Fitting a nanobody to a charged helix on a pyridoxamine 5'-phosphate oxidase family protein

The target is a pyridoxamine 5'-phosphate oxidase family protein from Ruminococcus sp. YH-rum2234, and the binder is a nanobody, a single antibody domain that grips with three loops called CDR1, CDR2 and CDR3. Every structure and every outcome below was computed by a structure prediction model, and none has been checked by experiment.

Target sequence: MKEVYEFLKNCGTFYLATEENGQPHVRPFGAVCEFEGKLYIVTNNQKKVYRQMLKNGKVEICGMNNGKWIRVEGTVKEDLRREARVAMMENNTAALSSMYSVDDNLMTVLYFEGGTATIYSFTEEPKVIKM

Starting nanobody sequence: QVQLVESGGGLVQSGDSLRLSCTASGRIEDILLIGWYRQAPGKRRELVADITYRGYLYYADSVKGRFTISRDNTKDTVYLQMNSLKPEDTAVYYCNAVLSPTRRDYWGKGTQVTVSS

Computed backbone of the complex, before any changes:
Amino acid sequence: MKEVYEFLKNCGTFYLATEENGQPHVRPFGAVCEFEGKLYIVTNNQKKVYRQMLKNGKVEICGMNNGKWIRVEGTVKEDLRREARVAMMENNTAALSSMYSVDDNLMTVLYFEGGTATIYSFTEEPKVIKM
Amino acid sequence: QVQLVESGGGLVQSGDSLRLSCTASGRIEDILLIGWYRQAPGKRRELVADITYRGYLYYADSVKGRFTISRDNTKDTVYLQMNSLKPEDTAVYYCNAVLSPTRRDYWGKGTQVTVSS
């Protein structure tokens, strides 16, 4: 888990794929945290991507950094607890504090319930990490 | 395991208002999302507005500021107040609900909205 988190953190920007009625949708994301041994992402509860993940939690993340890339696939679930939002904010204060506050009724965090991360390069065997 | 019945569609002129209603029956306590899609001839069905089980609202950019979604106190009826209607709002409007735990979609039969210029 820490290796997956560190890889995504170091990408800066990564891309989250969701689906709606069989159609894939992809957009950039920039914030992650590790909380209670799980990988968390954050979104605005007024966004279409949030509805897509509520309807179908199967997602994939792709991020590239310095000639390597990661694919993280799994199912996401919303965490309703305040402490999860606090953990996200504390780990990403510079990026998030101008957009959200923990109690604004907009900030929404989701976590991967299991899943698989694979780190690729052009020169080495892929590294598989169970989440 | 829900049934959805729309009402309130019709023919109006540009600039007019309409209010659509969707009444849900069955296992309404299991609803994760409920709201409105629309489909114009030759176009894909698109999400217009919805409400999540936590009461969070979504609006498509094309309707933001003109349309308002709301849900009554019993949570069995959802309204779409459509103000400042434009010809491009012409479509069949469908009520949609997504239920836990299966996350299956349930759809109404749709109600026609036609906006003349």

Residues are numbered sequentially along each chain as shown, not by an antibody numbering scheme.

The site poses a mixed chemical problem. One target helix carries the positive side chains K48, R51 and K55 beside the greasy M53 and L54. Around it lie Y50, the polar N21 and N45, the acidic E20, and a strand containing V76 and K77. A binder must answer positive charge, cover oily patches and satisfy exposed polar groups, all at once. The model placed the starting nanobody only uncertainly, so the early designs have few contacts to reason from. Each design below was made from the best design so far and compared with it.

1. The Y53F variant should bind the target less tightly than the best design so far, which therefore stayed the unedited start. Position 53 is in CDR2. The edit kept the aromatic ring and removed only the hydroxyl, and with it the chance of a hydrogen bond through that group. That loss may have mattered, but neither version was placed firmly enough to show contacts.

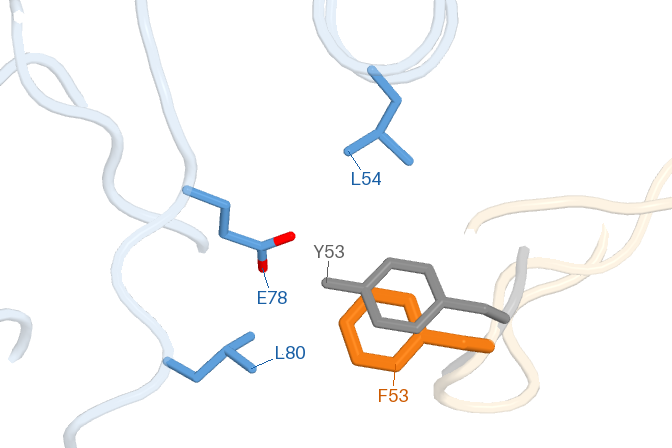
Close-up of Y53F, with the old binder side chain in gray, the new one in orange, and target residues L54, E78 and L80 in blue. The close-ups each come from a single predicted structure, whose polar contacts are dashed; the text counts only contacts that most of the models share.

2. Our model estimated that Y53G/Y58F/R103I diminished binding, so the start was kept again. Two edits fell in CDR2 and one, R103I, in CDR3. Together they removed a whole side chain at 53, a hydroxyl at 58 and a positive charge at 103. Losing so much polar chemistry may have hurt, but the edits came together and the pose was unclear, so no single one can be blamed.

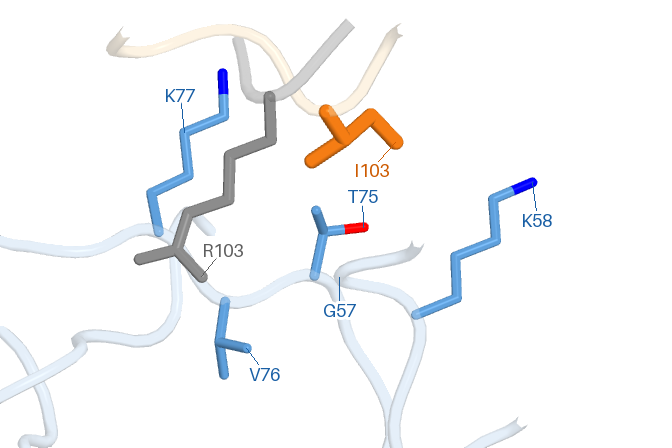
Close-up of R103I, with the old binder laid onto the new pose, near target residues G57, K58, T75, V76 and K77.

3. I'd call L33I/D50T/Y58D a predicted loser for binding the target, and the start remained the best design. L33 is in CDR1, while D50 and Y58 are in CDR2. L33I was a subtle change of shape, D50T removed a negative charge, and Y58D swapped an aromatic ring for a small acid. Giving up the acid at 50 looks unhelpful beside so basic a helix, but no contacts were resolved and the three effects cannot be separated.

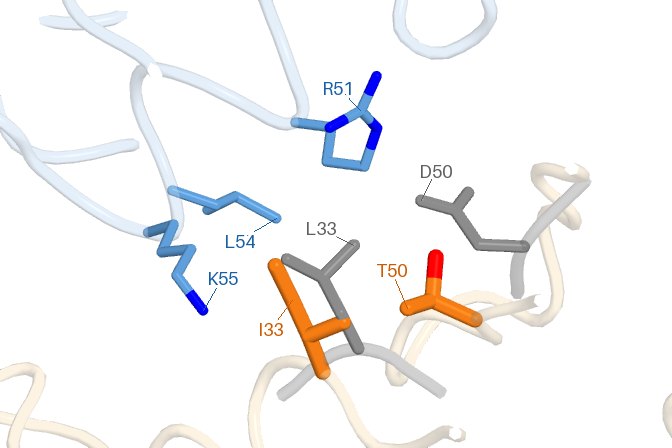
Close-up of L33I and D50T, with target residues R51, L54 and K55.

4. By the model's reckoning, the R54Q variant is a weaker binder than the best design so far, and it was not carried forward. This CDR2 edit replaced a long, positively charged side chain with a shorter, neutral one that is still polar. With no reliable contacts before or after, the structure does not explain the result.

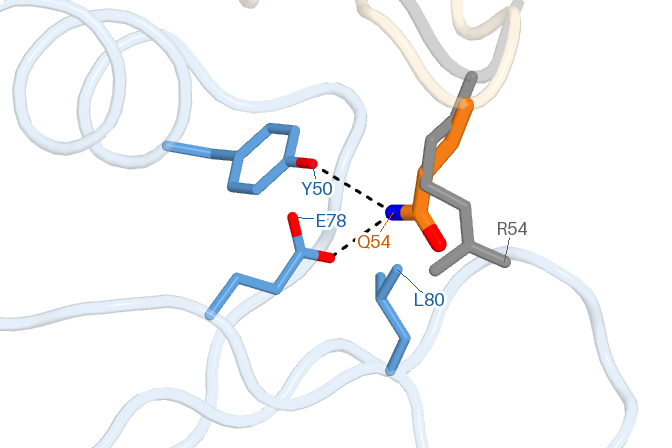
Close-up of R54Q, with target residues Y50, E78 and L80.

5. The L33Y variant should bind the target less tightly than the best design so far, still the start. The edit put a bulky aromatic ring with a hydroxyl where CDR1 had a medium-sized, greasy side chain. Size is the likeliest trouble, since a larger group may not fit the same space, though the uncertain pose leaves this as a guess.

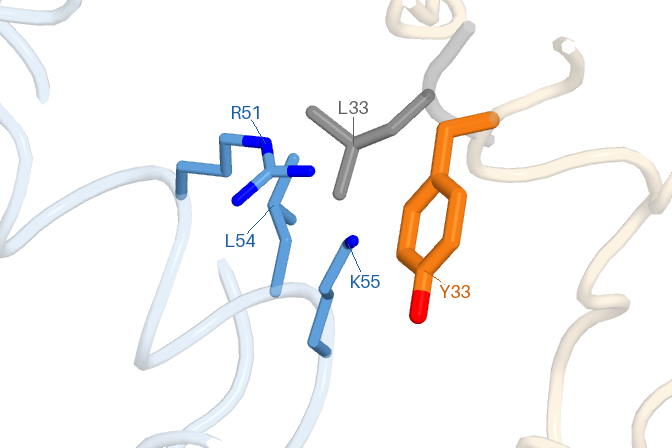
Close-up of L33Y, with target residues R51, L54 and K55.

6. Our model estimated that D105Q boosted binding, and the edit was carried forward. Position 105 is in CDR3. The edit exchanged an acid for a neutral amide of similar character but greater length. Aspartate had no dependable placement, whereas glutamine was modelled just grazing target N21 and K55. Contacts this light do not explain the gain, especially as a negative charge near K55 might have been expected to help.

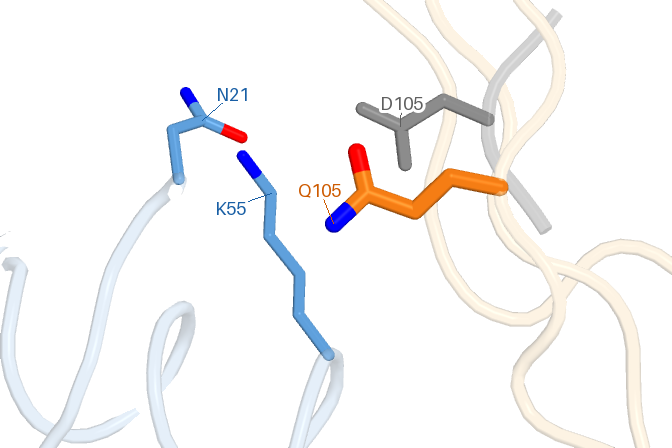
Close-up of D105Q, with target residues N21 and K55.

7. I'd call L33K/Y53P/Y56R a clear loser for binding the target, with a large predicted drop, so the D105Q design was kept. In that design L33 lay against target R51 and K55, Y53 hydrogen-bonded to target E78, and Y56 sat against N45 and Y50 while its backbone hydrogen-bonded to R51. None of the three replacements was placed confidently. Two of them brought positive charge towards a positive helix, and repulsion is a plausible cause, though the shares cannot be divided.

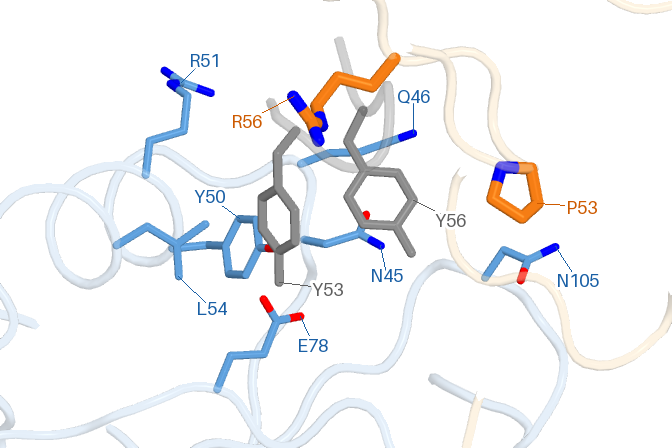
Close-up of Y56R and Y53P, with target residues N45, Q46, Y50, R51, L54, E78 and N105.

8. By the model's reckoning, the L33I variant is a far stronger binder than the best design so far, and it was carried forward. Isoleucine rested on the same target residues as leucine had, R51 and K55. Elsewhere, the binder's N96 gained a hydrogen bond to K55, while its R103 lost one to the backbone of M53. The branched side chain may simply fit better here, but these modest shifts do not account for so large a gain.

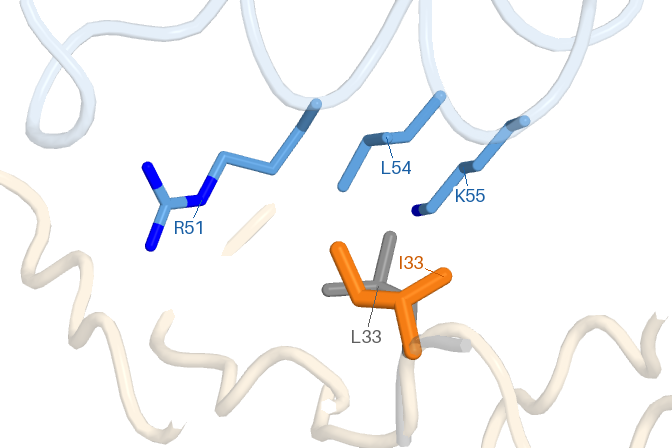
Close-up of L33I, with target residues R51, L54 and K55.

9. The Y58M variant should bind the target far less tightly than the best design so far, so Y58 was kept. Methionine still lay against target K48 and R51, as tyrosine had. What it lacked was an aromatic ring, a surface that suits positively charged neighbours, and this may be the cost. Other contacts went too: Y37 no longer hydrogen-bonded to E20, D50 no longer lay against R51, and the backbone of L57 lost its hydrogen bond to R51.

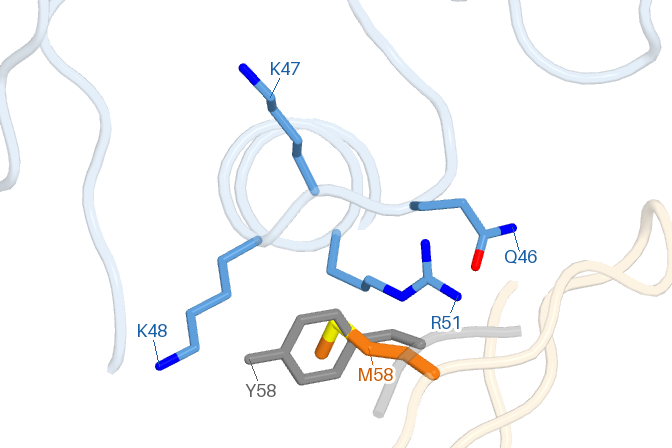
Close-up of Y58M, with target residues Q46, K47, K48 and R51.

10. Our model estimated that L32I/R54Q/T102N greatly diminished binding, and none of the three was kept. In CDR1, residue 32 touched target L54 only lightly in either form. In CDR2, residue 54 gave up its packing against L80 for hydrogen bonds to Y50 and E78. In CDR3, residue 102 had no lasting contact before or after. The binder's N96 also lost its hydrogen bond to K55, which may have contributed, but the contacts do not explain so large a fall.

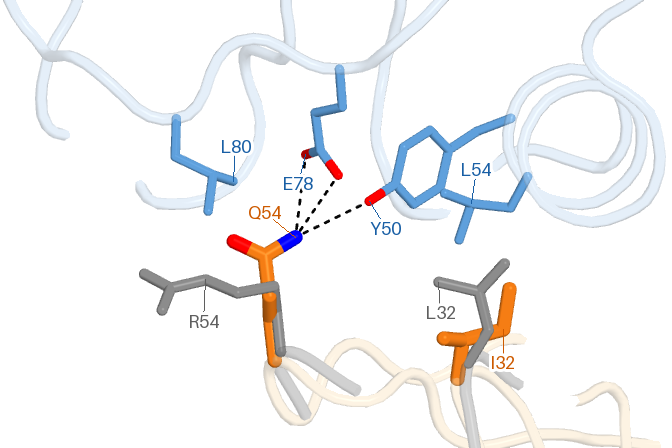
Close-up of R54Q and L32I, with target residues Y50, L54, E78 and L80.

11. I'd call Y53S/R54Q/L57I a predicted winner for binding the target, and all three CDR2 edits were carried forward. Serine at 53 lost tyrosine's hydrogen bond to E78 and made no lasting contact. Glutamine at 54 still packed against L80. Isoleucine at 57 only brushed Q46 and R51, without the backbone hydrogen bond to R51 that leucine had made. Meanwhile N96 let go of K55, R103 regained the backbone of M53, and D50 formed a salt bridge with K55. That pairing of opposite charges may explain the gain, which belongs to the three edits jointly.

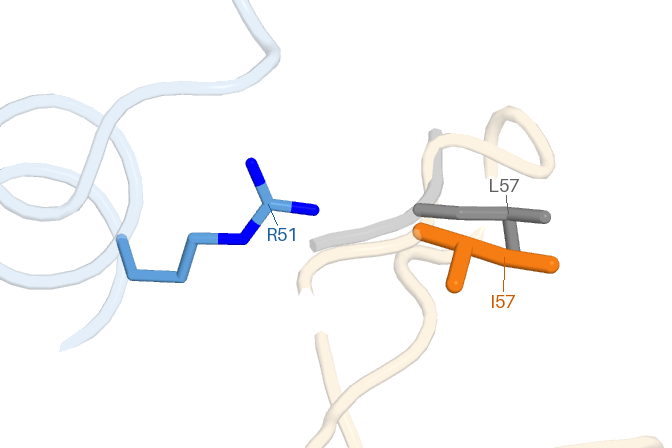
Close-up of L57I, with target residue R51.

12. By the model's reckoning, the I57L variant is about as good a binder as the best design so far, which kept its isoleucine. This edit undid one of the three just made. Leucine recovered the backbone hydrogen bond to R51, and N96 again hydrogen-bonded to K55, yet the ranking hardly moved. Either greasy side chain seems to serve at 57, which suggests that the previous gain did not depend on L57I.

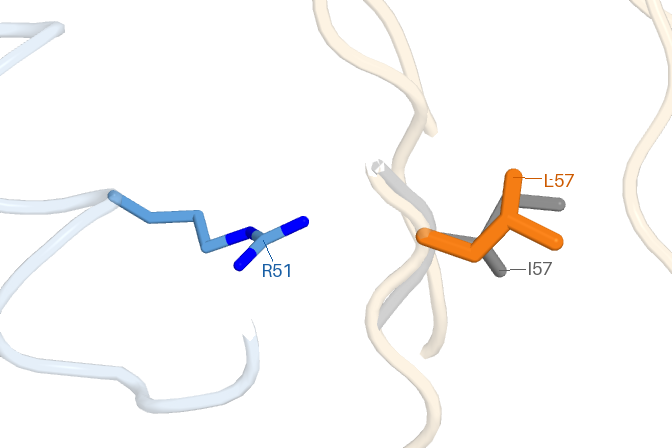
Close-up of I57L, with target residue R51.

13. The L32I variant should bind the target less tightly than the best design so far, so L32 stayed. Leucine had packed against target L54, and isoleucine merely grazed it. Two CDR2 neighbours also lost their packing, T52 against L54 and Q54 against L80. The two side chains are equally greasy but differently shaped, so a poorer fit against L54 is the likely reason.

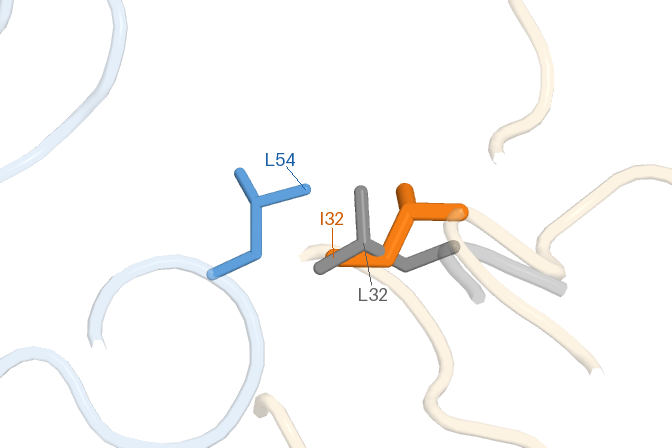
Close-up of L32I, with target residue L54.

14. Our model estimated that R103G greatly diminished binding, and R103 was retained. The arginine side chain had hydrogen-bonded to the target backbone at M53, L54 and V76. Glycine has no side chain to do this, and its own placement became unreliable. Losing those three links is a sufficient explanation, though still an inference.

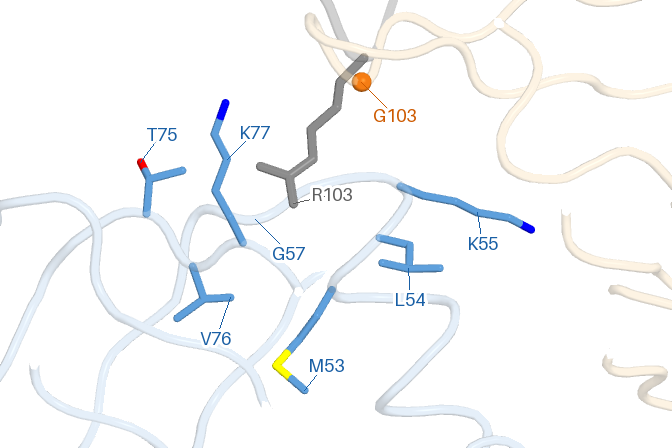
Close-up of R103G, with target residues M53, L54, K55, G57, T75, V76 and K77.

15. I'd call R103Q a decided loser for binding the target on these predictions, and arginine stayed. Glutamine still hydrogen-bonded to the backbone of M53 and V76, added that of E78, and packed against L54 and K77. L32, I33 and Y56 also found new contacts. Against this, Y37 lost its hydrogen bond to E20, R44 lost its own to Q23, and D50 no longer packed against R51. A shorter, uncharged side chain apparently cannot stand in for arginine, even while keeping some of its partners.

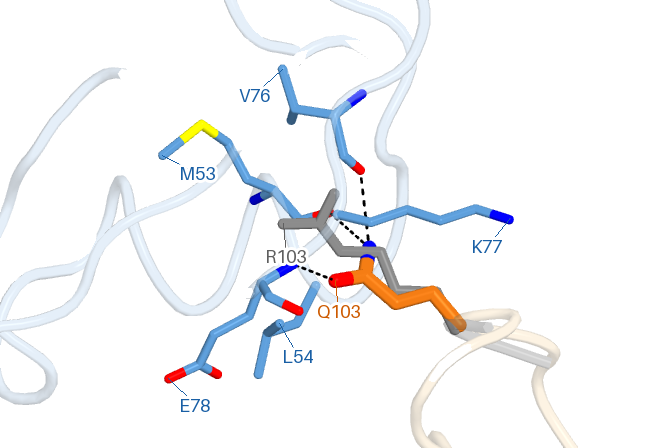
Close-up of R103Q, with the old binder laid onto the new pose, near target residues M53, L54, V76, K77 and E78.

The overall best is the design from paragraph 11, which carries L33I, Y53S, R54Q, L57I and D105Q. It was predicted to bind far better than the start, through an interface modelled with moderate confidence.

Final nanobody sequence: QVQLVESGGGLVQSGDSLRLSCTASGRIEDILIIGWYRQAPGKRRELVADITSQGYIYYADSVKGRFTISRDNTKDTVYLQMNSLKPEDTAVYYCNAVLSPTRRQYWGKGTQVTVSS

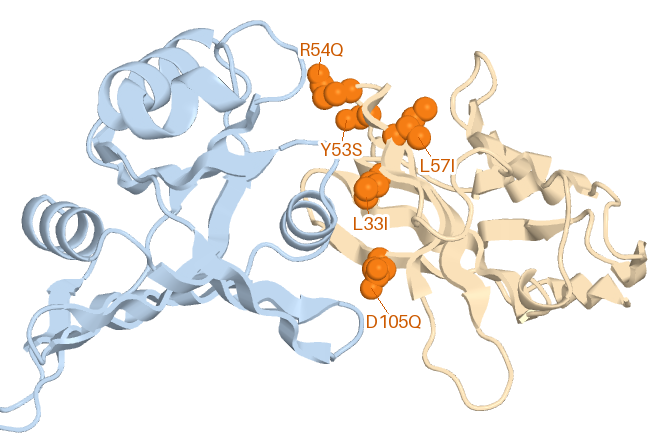
The whole final complex, with the target in pale blue, the binder in pale orange, and the side chains that differ from the start as orange spheres.

What this target wants from a binder, as far as the predictions favor anything, is a few well-shaped greasy contacts, negative charge facing the basic helix, and one arginine reaching the target backbone.

In CDR1, position 33 favors a medium-sized aliphatic side chain against R51 and K55. Isoleucine gave a large gain alone, although it had failed earlier alongside D50T and Y58D. Tyrosine lost there, and lysine lost in company. Position 32 favors leucine, which packs against L54 better than isoleucine.

In CDR2, D50 is modelled in salt bridges with R51 and K55. An acid makes sense there, though its replacement was tried only alongside other edits. Y58 should stay aromatic: methionine alone was costly, and phenylalanine and aspartate lost in mixed sets. Y56 also looks worth keeping, on thinner evidence. Positions 53 and 54 are less settled. Y53F and R54Q each lost alone on the start, yet serine and glutamine together belonged to a winning set. Position 57 accepts leucine or isoleucine.

In CDR3, R103 is the clearest requirement, since glycine and glutamine each brought a large predicted loss and isoleucine lost in a group. At 105, glutamine is favored over aspartate, for reasons the contacts do not reveal.

Avoid adding positive charge beside R51 and K55, trimming R103, or assuming that similar greasy side chains are interchangeable.